The binder covers two helices, and the loops that follow them, on a DUF1699 domain-containing protein from Methanococcales. This surface mixes hydrophobic side chains with charged ones and exposed backbone.

Target sequence: MIEVRGKSPKEIIEKLENMDLKGEDEIYINTELSKDLIIYLLENTNINTIYLPPSKYKRTKEKLINALKEIGLTVKPLKVKVGRPSKNREIVAKYMDKKPWEISKITGLNLKTVEYHYYKIRNESRCKNQQ

The binder is a nanobody, numbered sequentially along its chain, and it starts as: QVQLQESGGGLVQAGGSLRLSCTVSGRDENPPVTGWFRQAAGKGREFVAAMNWNYGRTYHTDSVKGRFTISKDSAKNTMYLQMNSLKPEDTAVYYCAHFDLRPFLDGKIPYGNWGQGTQVTVSS

Modelled complex:
């Protein structure tokens, strides 16, 4: 599951435009859905499931959720702990051949979050390779 | 100046199969979606399935998932709807359309170019 965070649906779109989503079918988004964001996902990705924070999900019109399901795009609530998503390490680990700022652009994670996981993973790899 | 020509409709017994074709001439990239709607007697048009020409993503309504398959032949500008395990409830006029997804999100019939329709009748 790809996790993309931003201040607005427009910022989410901007991040997605710089990402390779080939082979990804599930996404978490921390903002409300906009029609532009939905159309972007439908036309440029194979994403079939969108996870939203419960509060954003509750504010999404049921008519929109039903229309999206009818065309193969499922919207579900997902509570993610603030400041410590359990999957950020796994996401960063996929791109260890890239620089932290590139990883931040690709994944939509904040640069500081990426740097924390990137260097933690690199340090662990150096310890394992001492043999 | 998109023009749509449907073919492949007809009469079939329940449990049977039918393949619809839609040839799209004058197609452009915007909107990039061609698909099928159907209208049973006394009802409004409802979405069935569609395909994105540029990305290859498919869209299906829940009632036809697993039974209907949409595909394309880009060299022939033709989209196909393979309909398997047909039920009497699938009886309708099937319309091919080249349309914009945005009005669909508002629960509206998409504006776009429509074919004349082809009758599919499923007998029990």
């Amino acid at each position: 599951m790809i996790e993309v965070r931003g201040k607005s649906p427009k910022e989410i779109i901007e991040k997605l435009e710089n990402m390779d989503l080939k082979g990804e079918d599930e996404i978490y988004i921390n903002t409300e859905l906009s029609k532009d964001l939905i159309i972007y996902l439908l036309e440029n990705t194979n994403i079939n499931t969108i996870y939203l924070p419960p509060s954003k999900y509750k504010r999404t019109k049921e008519k929109l959720i039903n229309a999206l399901k009818e065309i193969g795009l499922t919207v579900k609530p997902l509570k993610v702990k603030v400041g410590r998503p359990s999957k950020n390490r796994e996401i960063v680990a996929k791109y260890m051949d890239k620089k932290p700022w590139e990883i931040s652009k690709i994944t939509g994670l904040n640069l500081k979050t990426v740097e924390y996981h990137y260097y933690k993973i690199r340090n662990e790899s150096r310890c394992k390779n001492q043999q | 100046q998109v023009q749509l020509q449907e073919s492949g409709g007809g009469l079939v017994q329940a449990g049977g199969s039918l393949r619809l074709s839609c040839t799209v001439s004058g197609r452009d990239e915007n909107p990039p979606v061609t698909g099928w709607f159907r209208q049973a007697a006394g009802k409004g048009r409802e979405f069935v399935a569609a395909m994105n020409w540029n990305y290859g993503r498919t869209y299906h309504t829940d009632s036809v998932k697993g039974r209907f398959t949409i595909s394309k032949d880009s060299a022939k500008n033709t989209m196909y709807l393979q309909m398997n395990s047909l039920k009497p409830e699938d009886t309708a006029v099937y319309y091919c359309a080249h349309f914009d997804l945005r009005p669909f999100l508002d629960g509206k019939i998409p504006y776009g170019n429509w074919g004349q329709g082809t009758q599919v009748t499923v007998s029990s």

All structures and changes in binding described here come from computation, not measurement. Each variant makes one edit to the reference, the best design so far, which changes only when a variant outdoes it.

Binder Ile109, in CDR3, has no steady contact with the target. What does I109R do?

Prediction: The variant is expected to be a weaker binder. Arginine finds no partner either. Nearby CDR3 residues gain packing, while binder Arg57 loses its hydrogen bond to the backbone of target Leu41, suggesting an indirect effect.

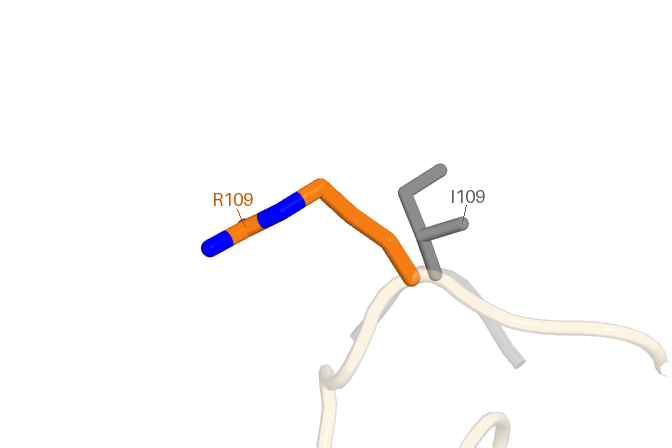
I109R, with the old side chain gray and the new one orange; target residues, blue in these close-ups, are too distant to be drawn here. The close-ups each come from a single predicted structure, whose polar contacts are dashed; the text counts only contacts that most of the models share.

Its neighbor Pro110 also makes no lasting contact. How does P110S fare?

Prediction: Predicted binding is reduced. Serine stays off the target, and binder Arg57 and Thr61 lose hydrogen bonds to the backbone of target Leu41 and Glu70, respectively. Proline's rigidity may help hold CDR3 in shape.

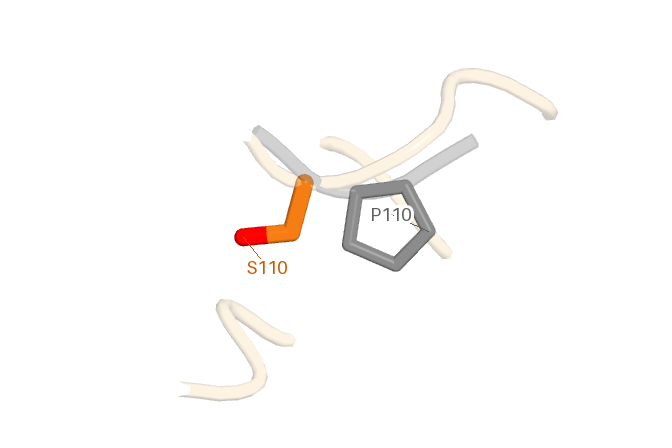
P110S, with no target residue near enough to draw.

In CDR3, binder Arg102 forms a salt bridge with target Asp36. What follows from R102L?

Prediction: This edit is expected to reduce affinity. Leucine rests against target Ile39, but the added hydrophobic contact apparently cannot make up for the lost charge pair.

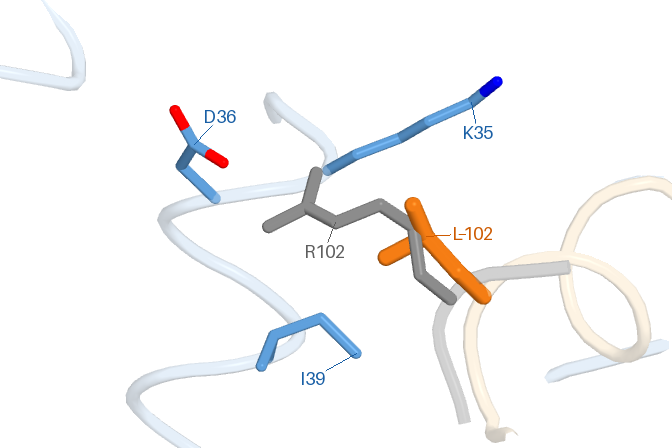
R102L beside target Lys35, Asp36 and Ile39.

Binder Phe104, also in CDR3, lies against target Ile71. What happens with F104W?

Prediction: A weaker binder is expected. Tryptophan still meets Ile71 but adds no partner, and the hydrogen bonds to the backbone of target Leu41 and Glu70 disappear. The larger ring may nudge the binder out of position.

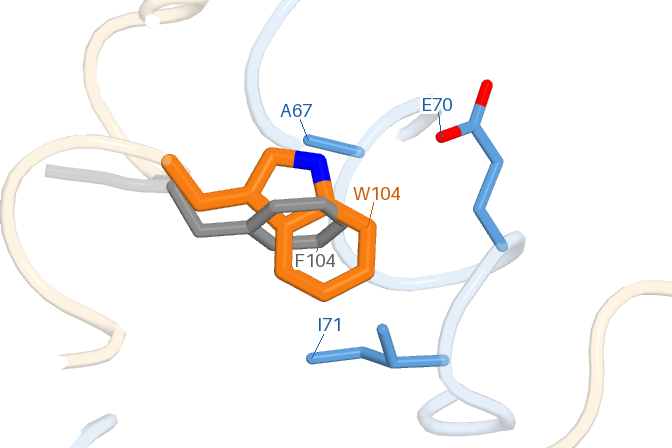
F104W beside target Ala67, Glu70 and Ile71.

In CDR2, binder Tyr55 rests on target Asn44, Thr45 and Asn46. What is the effect of Y55R?

Prediction: Predicted binding is essentially unchanged. Arginine touches only Asn44 and hydrogen-bonds to its backbone, perhaps offsetting the lost ring contacts.

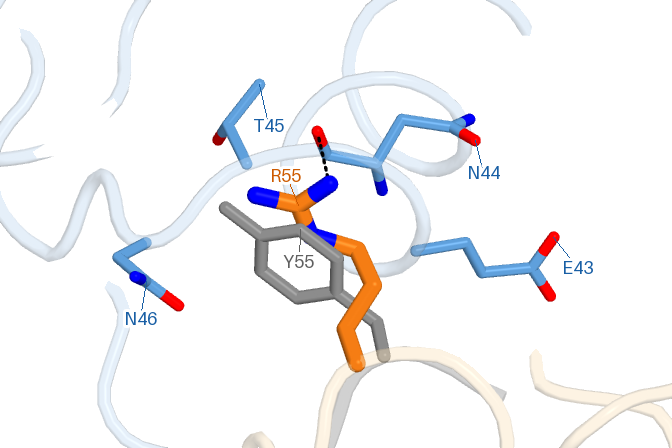
Y55R with target residues Glu43 through Asn46.

What if Y55L instead replaces the tyrosine that covers those three target residues?

Prediction: Affinity is expected to stay about the same. Leucine keeps contact with target Asn44 and Thr45, so an aromatic ring seems dispensable here.

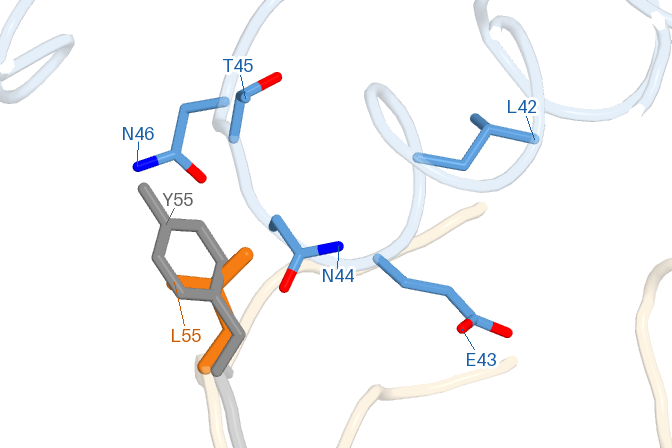
Y55L with target residues Leu42 through Asn46.

Binder Arg57, in CDR2, hydrogen-bonds to the backbone of target Leu41, Thr45 and Ile47 and touches Leu42. How does R57N compare?

Prediction: Predicted binding is reduced. Asparagine retains only the bond to Thr45. Backbone carbonyls at the end of a helix make good acceptors for arginine's long, branched tip, and a short amide probably cannot span them.

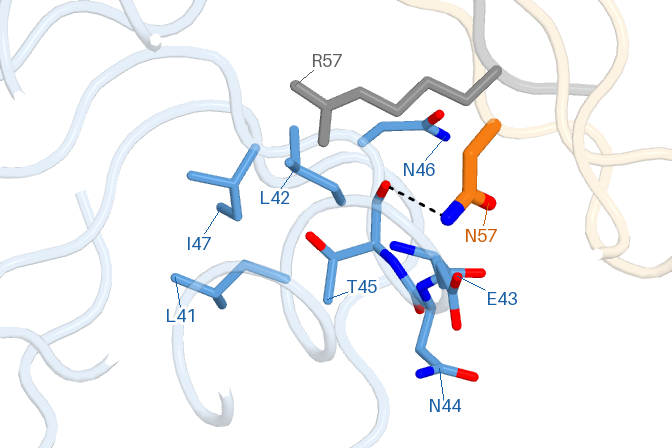
R57N with target residues Leu41 through Ile47.

Binder Pro103, in CDR3, has no steady partner on the target. What does P103D bring?

Prediction: The edit is expected to enhance affinity, and this variant becomes the reference. Aspartate makes no steady contact either. Elsewhere, binder Phe47, Arg57 and Leu101 gain contacts with target Glu70, Asn46 and Glu43, respectively, while binder Thr61 and Leu105 lose some. CDR3 may settle differently, but the contacts do not clearly explain the gain.

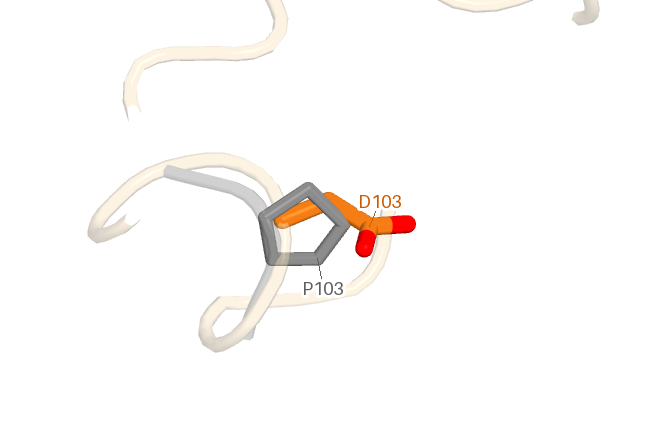
P103D, with no target residue close enough to show.

With Asp103 in place, binder Ile109 still lacks a steady contact. What does I109R do now?

Prediction: There is little change in predicted binding. Arginine now forms a salt bridge with target Glu70, which may offset whatever the edit cost earlier. The reference keeps isoleucine.

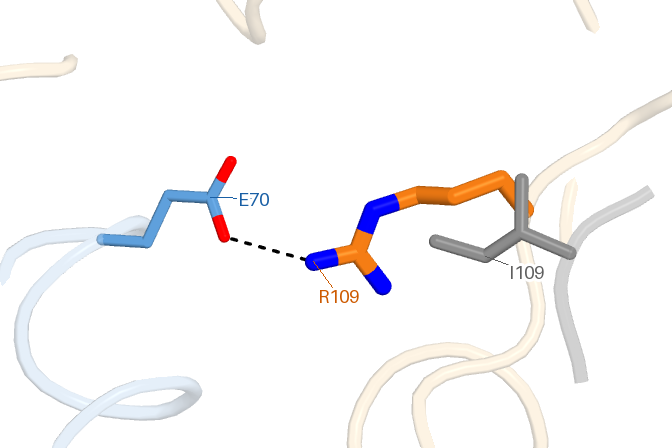
I109R beside target Glu70.

Binder Arg57 holds its bonds to the backbone of target Leu41, Thr45 and Ile47 and touches Leu42 and Asn46. What comes of R57H?

Prediction: The variant is expected to be a much weaker binder. Histidine lies against target Leu42, Thr45, Asn46 and Ile47 but hydrogen-bonds only to Thr45. As with asparagine, losing arginine's reach and network of bonds is the likely cause.

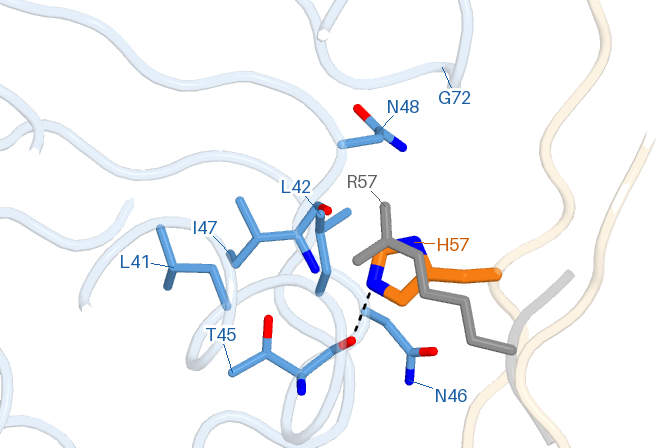
R57H among target Leu41, Leu42, Thr45, Asn46, Ile47 and Asn48.

In this reference, binder Tyr55 lies along target Glu43 through Asn46. How does Y55N fare?

Prediction: Predicted binding holds roughly steady, so tyrosine stays. Asparagine hydrogen-bonds to the backbone of target Glu43, and binder Arg57 adds a bond to that of Leu42. These seem to balance the lost packing.

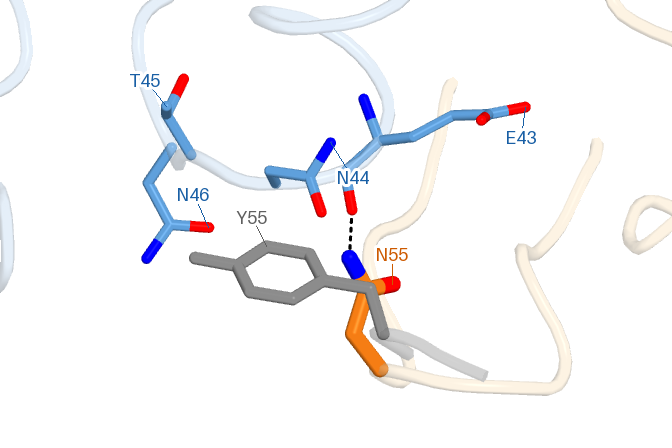
Y55N with target residues Glu43 through Asn46.

Binder Leu105, in CDR3, now touches target Leu64 and Leu68. What is the effect of L105F?

Prediction: The edit is expected to reduce affinity sharply. Phenylalanine keeps both partners and adds target Ile38, Ile39, Leu42 and Ile71, while binder Leu101 loses touch with target Glu43. The rigid ring may crowd the space between the helices; more contacts need not mean a better fit.

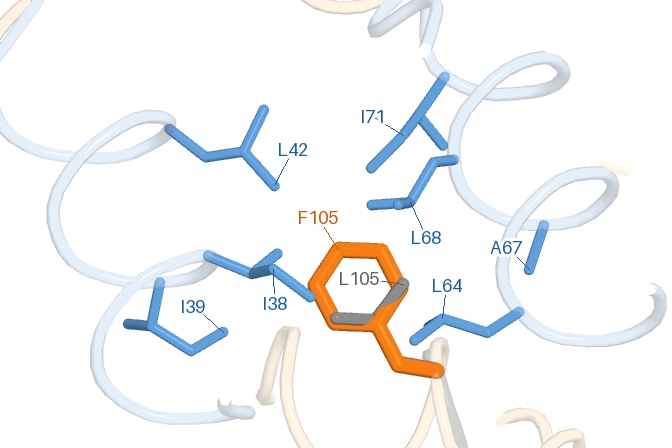
L105F among target Ile38, Ile39, Leu42, Leu64, Leu68 and Ile71.

Binder Arg102 pairs with target Asp36 and lies against Lys35. What happens with R102F?

Prediction: Predicted binding is greatly reduced. The ring contacts target Lys35 and Ile39 but cannot form the salt bridge. Both hydrophobic replacements give up that pairing, which points to charge as this position's main contribution.

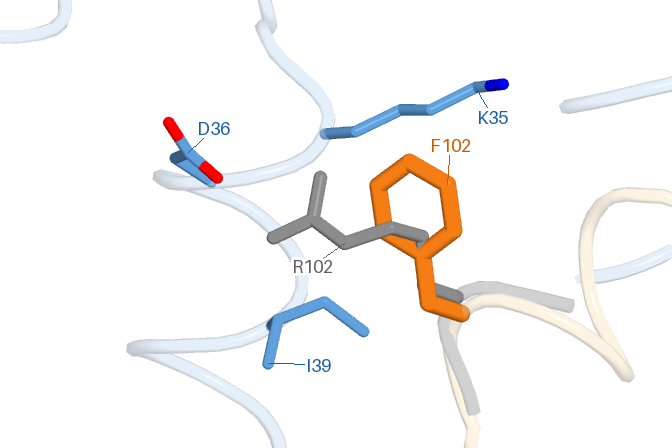
R102F beside target Lys35, Asp36 and Ile39.

In CDR3, binder Leu101 touches target Leu42 and Glu43. What follows from L101W?

Prediction: A stronger binder is expected, and the edit joins P103D in the reference. Tryptophan keeps both contacts and extends to target Ile71, plausibly covering hydrophobic surface on both helices. Binder framework residues Thr61 and Lys65 also gain hydrogen bonds to the backbone of target Glu70 and Gly72, respectively.

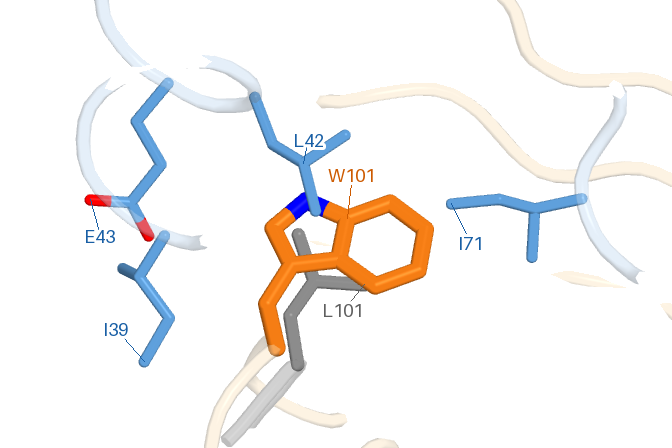
L101W among target Ile39, Leu42, Glu43 and Ile71.

With Trp101 present, binder Tyr55 hydrogen-bonds to the backbone of target Leu42 and touches Glu43. What does Y55N do in this setting?

Prediction: Predicted binding is improved, and the edit is carried forward. Asparagine again bonds to the backbone of target Glu43, while binder Arg57 gains bonds to target Asn48 and the Leu42 backbone. The same edit was neutral before L101W, so tryptophan may shift the fit in a way that lets a small polar neighbor help Arg57.

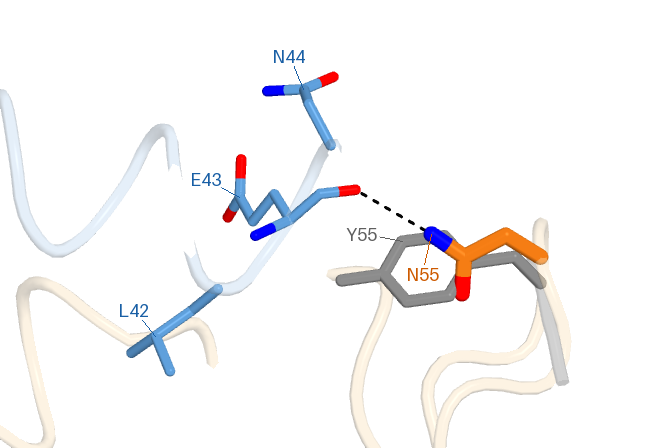
Y55N beside target Leu42, Glu43 and Asn44.

Binder Phe104 still rests on target Ile71. How does F104Y compare?

Prediction: Affinity is expected to be about the same, and phenylalanine stays. Tyrosine keeps the Ile71 contact and hydrogen-bonds to target Glu70. However, binder Phe47 loses its hold on Glu70 and binder Tyr59 its contact with Ile71, so gains and losses may cancel.

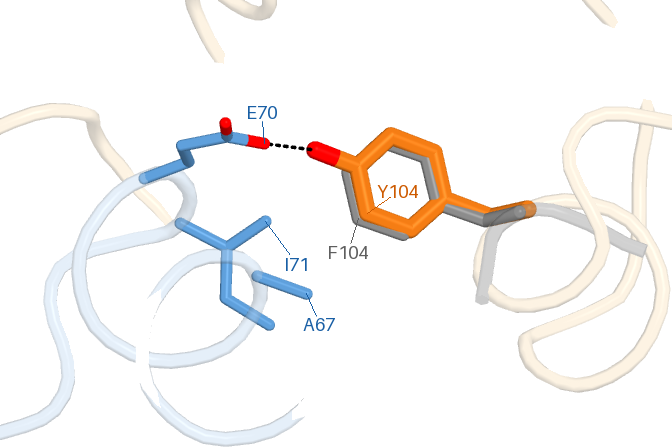
F104Y beside target Ala67, Glu70 and Ile71.

What if F104H instead replaces the ring that lies on target Ile71?

Prediction: The variant is expected to be a weaker binder. Histidine touches target Ala67, Glu70 and Ile71 and bonds to the Ala67 backbone, but binder Arg57 and Lys65 lose their bonds to target Asn48 and Gly72. A smaller, more polar ring may suit this hydrophobic spot less well.

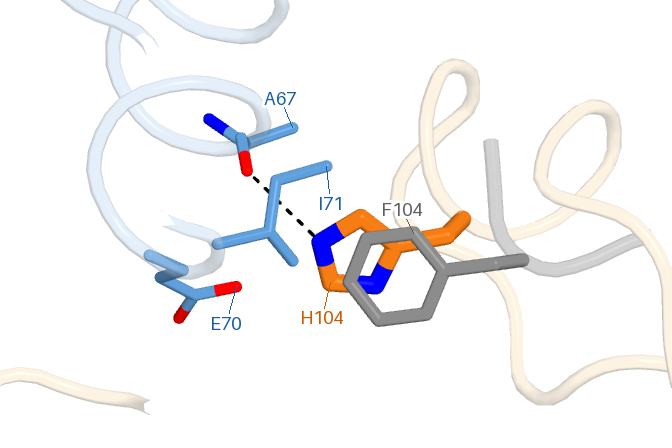
F104H beside target Ala67, Glu70 and Ile71.

The best design overall combines P103D, L101W and Y55N. It is expected to be a much stronger binder than the starting nanobody, and its interface is modelled with confidence.

Final sequence: QVQLQESGGGLVQAGGSLRLSCTVSGRDENPPVTGWFRQAAGKGREFVAAMNWNNGRTYHTDSVKGRFTISKDSAKNTMYLQMNSLKPEDTAVYYCAHFDWRDFLDGKIPYGNWGQGTQVTVSS

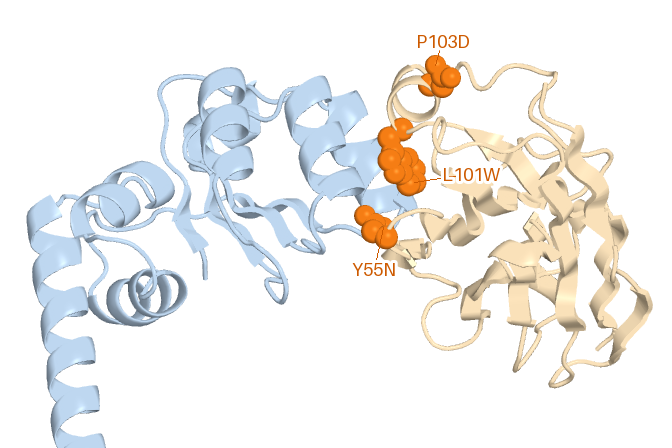
The whole final complex, with the target pale blue, the binder pale orange and the side chains that differ from the start as orange spheres.

The predictions favor a binder with a well-fitted hydrophobic center and polar anchors around it. In the center, they favor tryptophan at binder position 101, spanning target Leu42 and Ile71, phenylalanine or tyrosine at 104 against Ile71, and leucine at 105 beside Ile38 and Ile39. Around it, they favor Arg57 for the target backbone from Leu41 to Ile47 and Arg102 for target Asp36. Binder Asp106 pairs with target Lys35, and binder Phe47, Tyr59, Thr61 and Lys65 add further contacts, though none of these is tested by an edit.

Position 55 tolerates varied side chains, with asparagine favored once Trp101 is present. Residues without target contacts matter too, with aspartate preferred at 103 and proline at 110, while arginine at 109 brings no gain. The predictions argue against shortening Arg57, trading the charge at 102 for hydrophobic contact, placing tryptophan or histidine at 104, and enlarging Leu105 to phenylalanine.